Client: What surface of the target does this minibinder cover?

Consultant: It covers a largely polar patch of strands and loops, rich in arginine, on a DNA ligase D 3'-phosphoesterase domain-containing protein from a Planctomycetota bacterium.

Client: Here is the target sequence: MDGSPRAFVVQEHQVAPGDLHYDLMIEAGEVLVTFQLDEAPRAEGVVGRRSFDHRRRYLDYEGPISQDRGEVRIWDRGQVEDLEGDPRASSYRLRFSGRRLRGEWALHEAGERVRLARESA

And here is the 90-residue starting binder: MSSSENLSEEEQERIAKQILELFEKRYEENKERLAEAGISKKEVKNAGDQAVSFYEDNKEGKTAEEAVKAAYEHMSDPLFKRIYRILFLQ

Computed backbone of the complex, before any changes:
Amino acid sequence: MDGSPRAFVVQEHQVAPGDLHYDLMIEAGEVLVTFQLDEAPRAEGVVGRRSFDHRRRYLDYEGPISQDRGEVRIWDRGQVEDLEGDPRASSYRLRFSGRRLRGEWALHEAGERVRLARESA
Amino acid sequence: MSSSENLSEEEQERIAKQILELFEKRYEENKERLAEAGISKKEVKNAGDQAVSFYEDNKEGKTAEEAVKAAYEHMSDPLFKRIYRILFLQ
Repeated sequence: MDGSPRAFVVQEHQVAPGDLHYDLMIEAGEVLVTFQLDEAPRAEGVVGRRSFDHRRRYLDYEGPISQDRGEVRIWDRGQVEDLEGDPRASSYRLRFSGRRLRGEWALHEAGERVRLARESA
Repeated sequence: MSSSENLSEEEQERIAKQILELFEKRYEENKERLAEAGISKKEVKNAGDQAVSFYEDNKEGKTAEEAVKAAYEHMSDPLFKRIYRILFLQ
């Protein structure tokens, strides 16, 4: 008997032409645990930083960001299963069921950075 | 618990704009200290954007300074915390 899977979204935030980052948001109760990633997720790994919790409404938001801070689009969305740990752990193994992100991945926090990478089978 | 939820939408937008202006002003005032700490202008701008996003989600604070402090107290990003300490604590 497993628990309910968590919703996730990856938002592409286009701040300006050629200036973008990706926000991975994973449901944890009433909030979305958020990681600001420097690049679109890749199997080899990408780095980023843990950010503040966002409200759940961001799971399906697309559009402008206030104060001329650019525009967001959904890059991927779906569900994740916890394999080891949870979104707040410094070492978190998870299985994505998204349109782009699939399979087993890990988020590891070290110092001021986090790294998201696909795990080898 | 200083909340701005009862402020008009216009007043909330003014606070959000003032947060960005505050980060820009404090960046200019602290350029040398930021450079010595290895913190770029882009990283400071990103911290300001994060503070505005936090304010818009939580509506905490009735001034820009209060809103940024609320973000600091709830933000776990170590870079944001280092930037806040340089810009707002002496």

How do they meet?

Consultant: The binder's helix 2 supplies most of the interface, meeting target residues including Gln36, Phe52 and Arg69. Helix 1 lies against target Gln67, and helix 4 reaches target Arg49 and Glu112. All structures and changes in binding here come from computation, not measurement. Each design is compared with the parent sequence, meaning the best so far.

Client: What happens with Ala16Leu, Phe54Trp, Asp77Asn and Arg82Glu together in the binder?

Consultant: That design is predicted to bind far more weakly. It has no reliable pose, so its contacts are unknown. Reversing the charge of Arg82 probably spoils its salt bridge to target Glu112, but the bulkier residues at 16 and 54 could also crowd target Gln67 and Phe52.

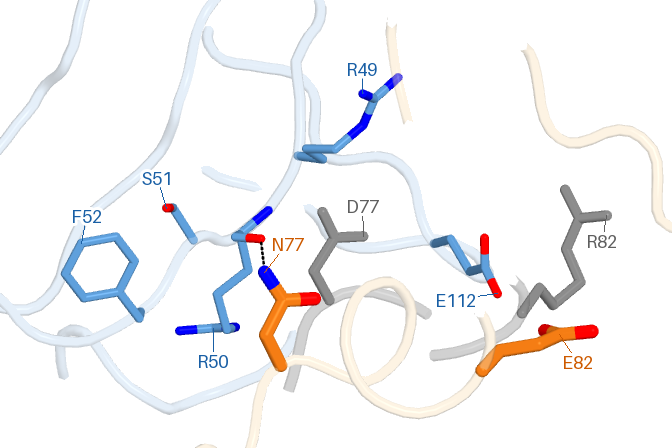
Asp77Asn and Arg82Glu, with old side chains gray, new ones orange, and target Arg49, Arg50, Ser51, Phe52 and Glu112 blue. Here and below, any dashes link polar atoms that lie close in one sampled model; some don't hold up in repeat predictions, and the text doesn't count them.

Client: What about Leu79Arg, in helix 4?

Consultant: It scores below the parent sequence. Leucine rests against target Arg49. Arginine keeps that contact and hydrogen-bonds to the backbone of target Arg50, but puts two positive charges close together. Repulsion may outweigh the gains, which include a salt bridge from binder Glu43 to target Arg49.

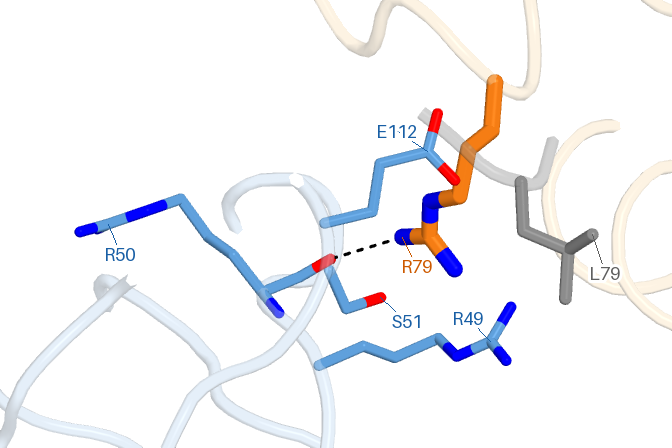
Leu79Arg beside target Arg49, Arg50 and Glu112.

Client: And Gln50Asn, Asp57Glu, Met75Phe and Arg82Tyr?

Consultant: By the model, this design is much less likely to bind, and its placement is uncertain. In the parent sequence, Asp57 engages target Arg55, Arg57 and Tyr58, Met75 touches target Phe52, and Arg82 pairs with target Glu112. Disturbing any of these could be responsible.

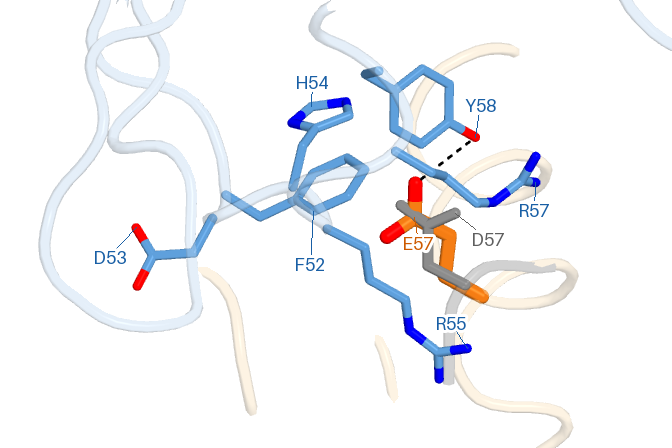
Asp57Glu near target Arg55, Arg57 and Tyr58.

Client: How do Ala16Gln, Leu20Ala, Gln50Lys and Met75Glu fare?

Consultant: They are predicted to diminish binding sharply, leaving no dependable pose. Shortening Leu20 may remove packing against target Gln67 and Arg69, while positions 50 and 75 bring charges near the ring of target Phe52. Their separate effects cannot be told apart.

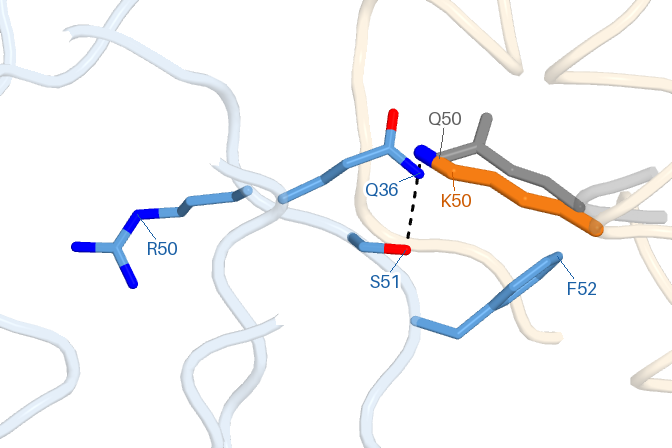
Gln50Lys with target Gln36, Arg50, Ser51 and Phe52.

Client: What does Asn46His do in helix 2?

Consultant: The design is predicted to bind more weakly. Asparagine hydrogen-bonds to target Gln36, whereas histidine only grazes that residue and target His21. Binder Phe54 also loses contact with target Phe52 as binder Gln50 gains it. The small amide seems to fit better than the ring.

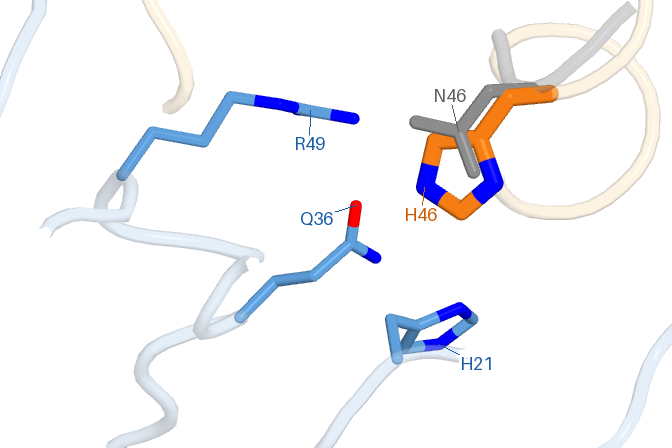
Asn46His near target His21, Gln36 and Arg49.

Client: And Lys17Arg, in helix 1?

Consultant: It scores about level with the parent sequence and is not kept. Both side chains merely brush target Gln67, so exchanging one positive residue for another probably alters little.

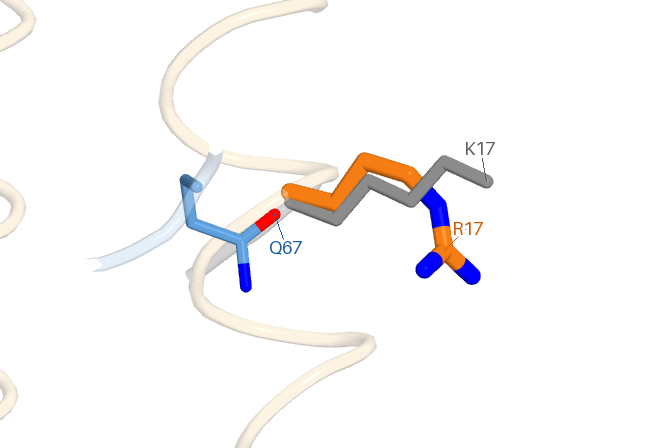
Lys17Arg beside target Gln67.

Client: What comes of Phe54Pro?

Consultant: The model makes binding far less likely, and cannot place the binder with confidence. Phe54 lies against target Phe52 in the parent sequence. Proline removes that aromatic partner and, lacking a backbone amide hydrogen, may also distort helix 2.

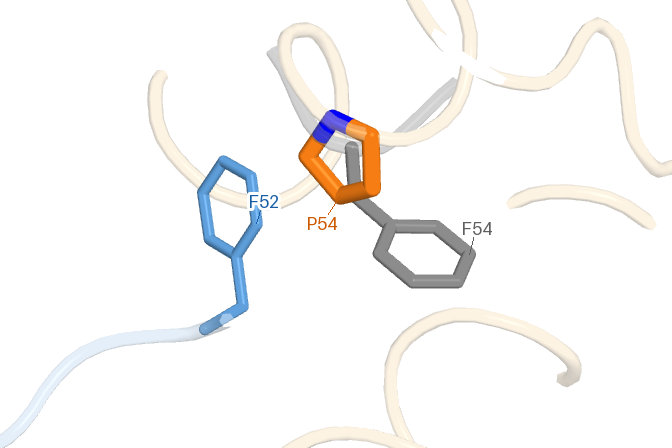
Phe54Pro laid onto the parent sequence's pose, beside target Phe52.

Client: How about Glu56Arg, on the same helix?

Consultant: It scores far below the parent sequence, with no trustworthy pose. Glutamate makes a hydrogen bond to target Ser66 and a salt bridge to target Arg69. An arginine here would presumably turn that charge attraction into repulsion.

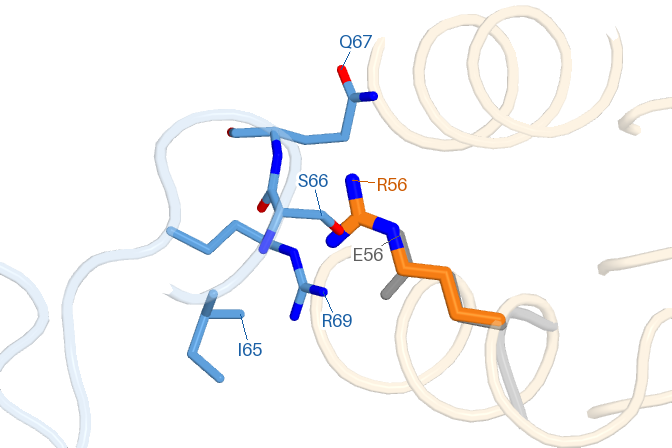
Glu56Arg laid onto the parent sequence's pose, near target Ser66, Gln67 and Arg69.

Client: What about Met75Ser, in the loop before helix 4?

Consultant: This design is predicted to bind more tightly and becomes the parent sequence. Serine still touches target Phe52, and binder Gln50, Ala71 and Phe80 now close in on that ring too. Binder Ser53 loses its contact there, and binder Leu20 leaves target Arg69. The smaller side chain plausibly lets its neighbours settle around the phenylalanine.

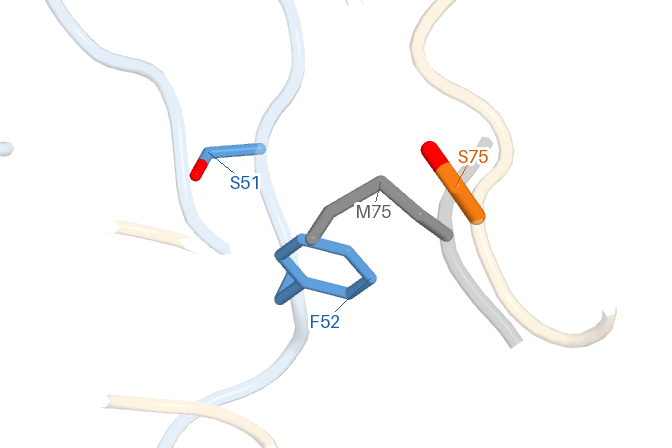
Met75Ser beside target Ser51 and Phe52.

Client: With Ser75 in place, what does Asp49Asn do?

Consultant: Predicted binding is essentially unchanged, so the parent sequence stays. Either residue at this helix 2 position lies against target Arg69 and makes a backbone hydrogen bond with it, suggesting that the negative charge is dispensable.

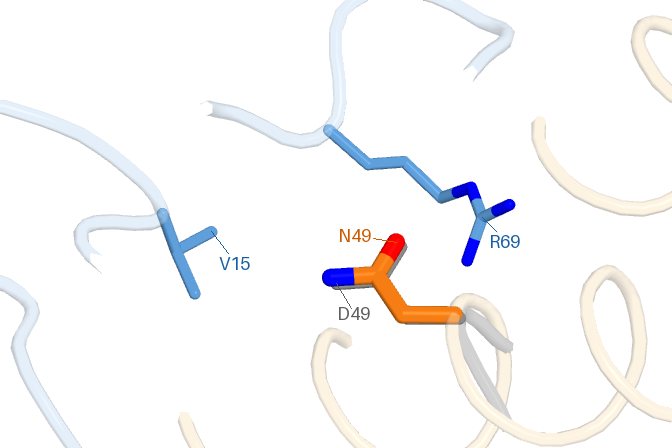
Asp49Asn near target Val15 and Arg69.

Client: And Glu56Ile?

Consultant: That substitution is predicted to diminish binding. The hydrogen bond to target Ser66 and the salt bridge to target Arg69 disappear, and isoleucine scarcely reaches either residue. Losing those polar contacts appears costly even without a charge reversal.

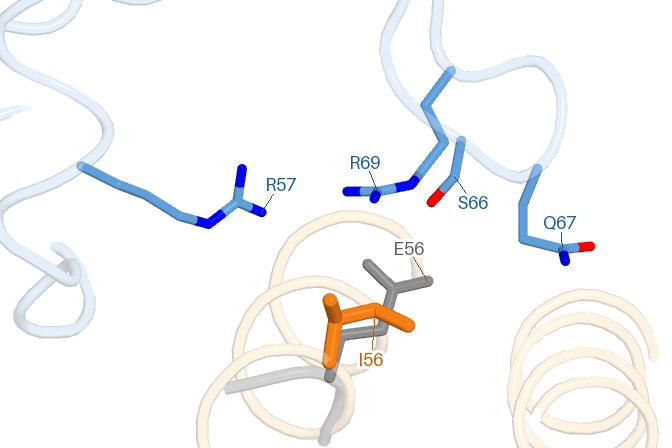
Glu56Ile with target Arg57, Ser66 and Arg69.

Client: What happens with Asp49Asn, Ser53Asp, Glu73Lys and Pro78Leu?

Consultant: Together they are predicted to boost binding, and all four join Ser75 in the parent sequence. Binder Ser53 hardly reaches target Arg69, but aspartate forms a salt bridge with it and a hydrogen bond to target His54. In helix 4, Leu78 covers target Gly111 as well as Glu112, which proline already touches. Asn49 keeps the same contacts, and position 73 has no lasting partner on the target either way.

Elsewhere, binder Leu20, Asp77 and Leu79 gain contacts with target Arg69, Ser51 and Glu112, respectively. The new acid and the leucine are plausible contributors, but neither is tested alone.

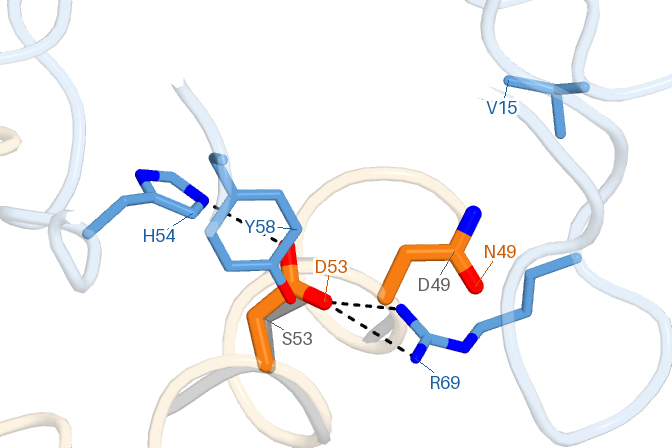
Ser53Asp and Asp49Asn with target Val15, His54, Tyr58 and Arg69.

Client: How does Arg82Trp fare, in helix 4?

Consultant: It is predicted to bind much more weakly. Tryptophan cannot replace the salt bridge to target Glu112 and makes only glancing contact. Binder Leu79 also loses that glutamate, and binder Asp77 loses target Arg50 and Ser51, so the charge pair may hold this whole stretch in place.

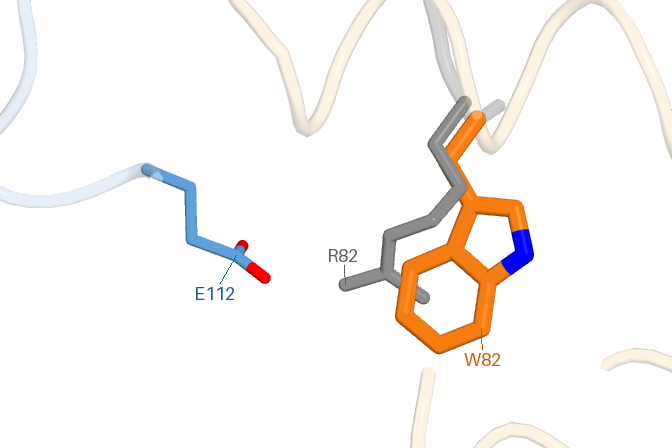
Arg82Trp beside target Glu112.

Client: What about Lys17Tyr, Glu43Gln, Gln50Thr and Leu78His?

Consultant: The design scores far below the parent sequence. The binder sits differently, with Tyr17 meeting target Gln11, His54, Tyr58 and Tyr61. Position 50 loses its hydrogen bond to target Ser51 and its packing against target Phe52, while position 78 leaves target Gly111 and Glu112. Position 43 has no stable contact before or after. The tyrosine's gains apparently cannot offset the losses.

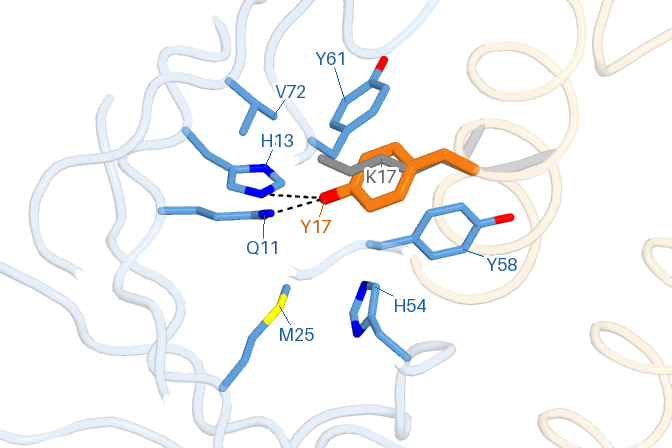
Lys17Tyr, with the parent binder laid onto this design's pose, near target Gln11, His54, Tyr58 and Tyr61.

Client: And Asp77Thr, in the binder's loop?

Consultant: By the model, it is less likely to bind. Both residues rest against target Arg50 and Ser51, so the contacts do not explain the drop. Losing a negative charge near the arginine is one possibility.

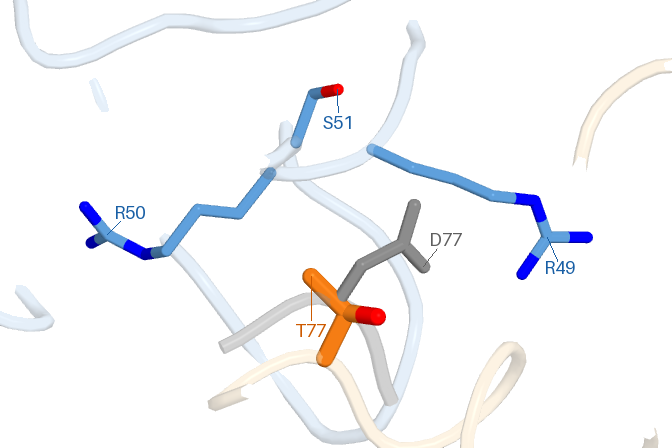
Asp77Thr near target Arg49, Arg50 and Ser51.

Client: What do Glu56Gln, Ala71Val, Leu79Gln and Arg82Lys do?

Consultant: They are predicted to diminish binding greatly. Gln56 keeps the hydrogen bond to target Ser66 but loses the salt bridge to target Arg69. Val71, in helix 3, is out of contact with target Phe52, as are binder Ser75 and Phe80, and binder Asp53 loses its bond to target His54. Gln79 adds a hydrogen bond to target Arg49 but leaves target Glu112, with which Lys82 still pairs. Both the missing charge and the looser packing could matter.

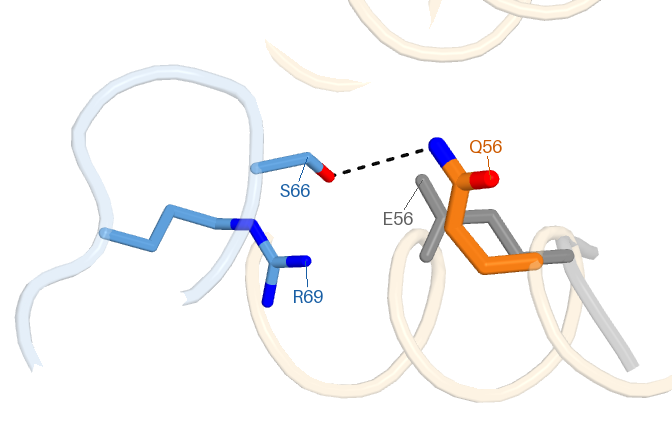
Glu56Gln beside target Ser66 and Arg69.

Client: Which design is best overall?

Consultant: The one carrying Asp49Asn, Ser53Asp, Glu73Lys, Met75Ser and Pro78Leu. It is predicted to bind far more tightly than the starting binder, with a confidently modelled interface. Its sequence is: MSSSENLSEEEQERIAKQILELFEKRYEENKERLAEAGISKKEVKNAGNQAVDFYEDNKEGKTAEEAVKAAYKHSSDLLFKRIYRILFLQ

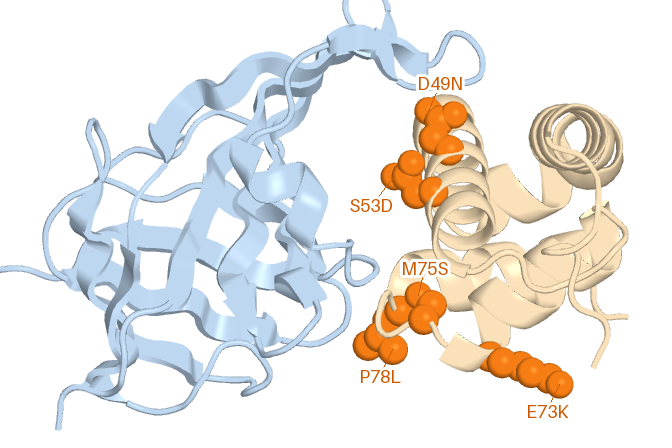
The whole final complex, with the target pale blue, the binder pale orange and the substituted side chains as orange spheres.

Client: So what does this target want from a binder?

Consultant: The predictions favor complementary charges at specific places: acids at binder positions 53 and 56 facing target Arg69, and arginine at 82 facing target Glu112. Single substitutions support Glu56 and Arg82, whereas binder Asp53 and the nonpolar Leu78 have support only as part of a group.

Around target Phe52, they favor a small residue at binder position 75, accompanied by Gln50, Phe54, Ala71 and Phe80. They also favor keeping binder Asn46 for its hydrogen bond, Asp77 in the loop and Leu79 against target Arg49, while binder position 49 accepts either aspartate or asparagine.

They argue against a positive charge at binder position 56 or 79, a hydrophobic replacement for Glu56 or Arg82, and proline at 54, within the helix that carries most of the interface.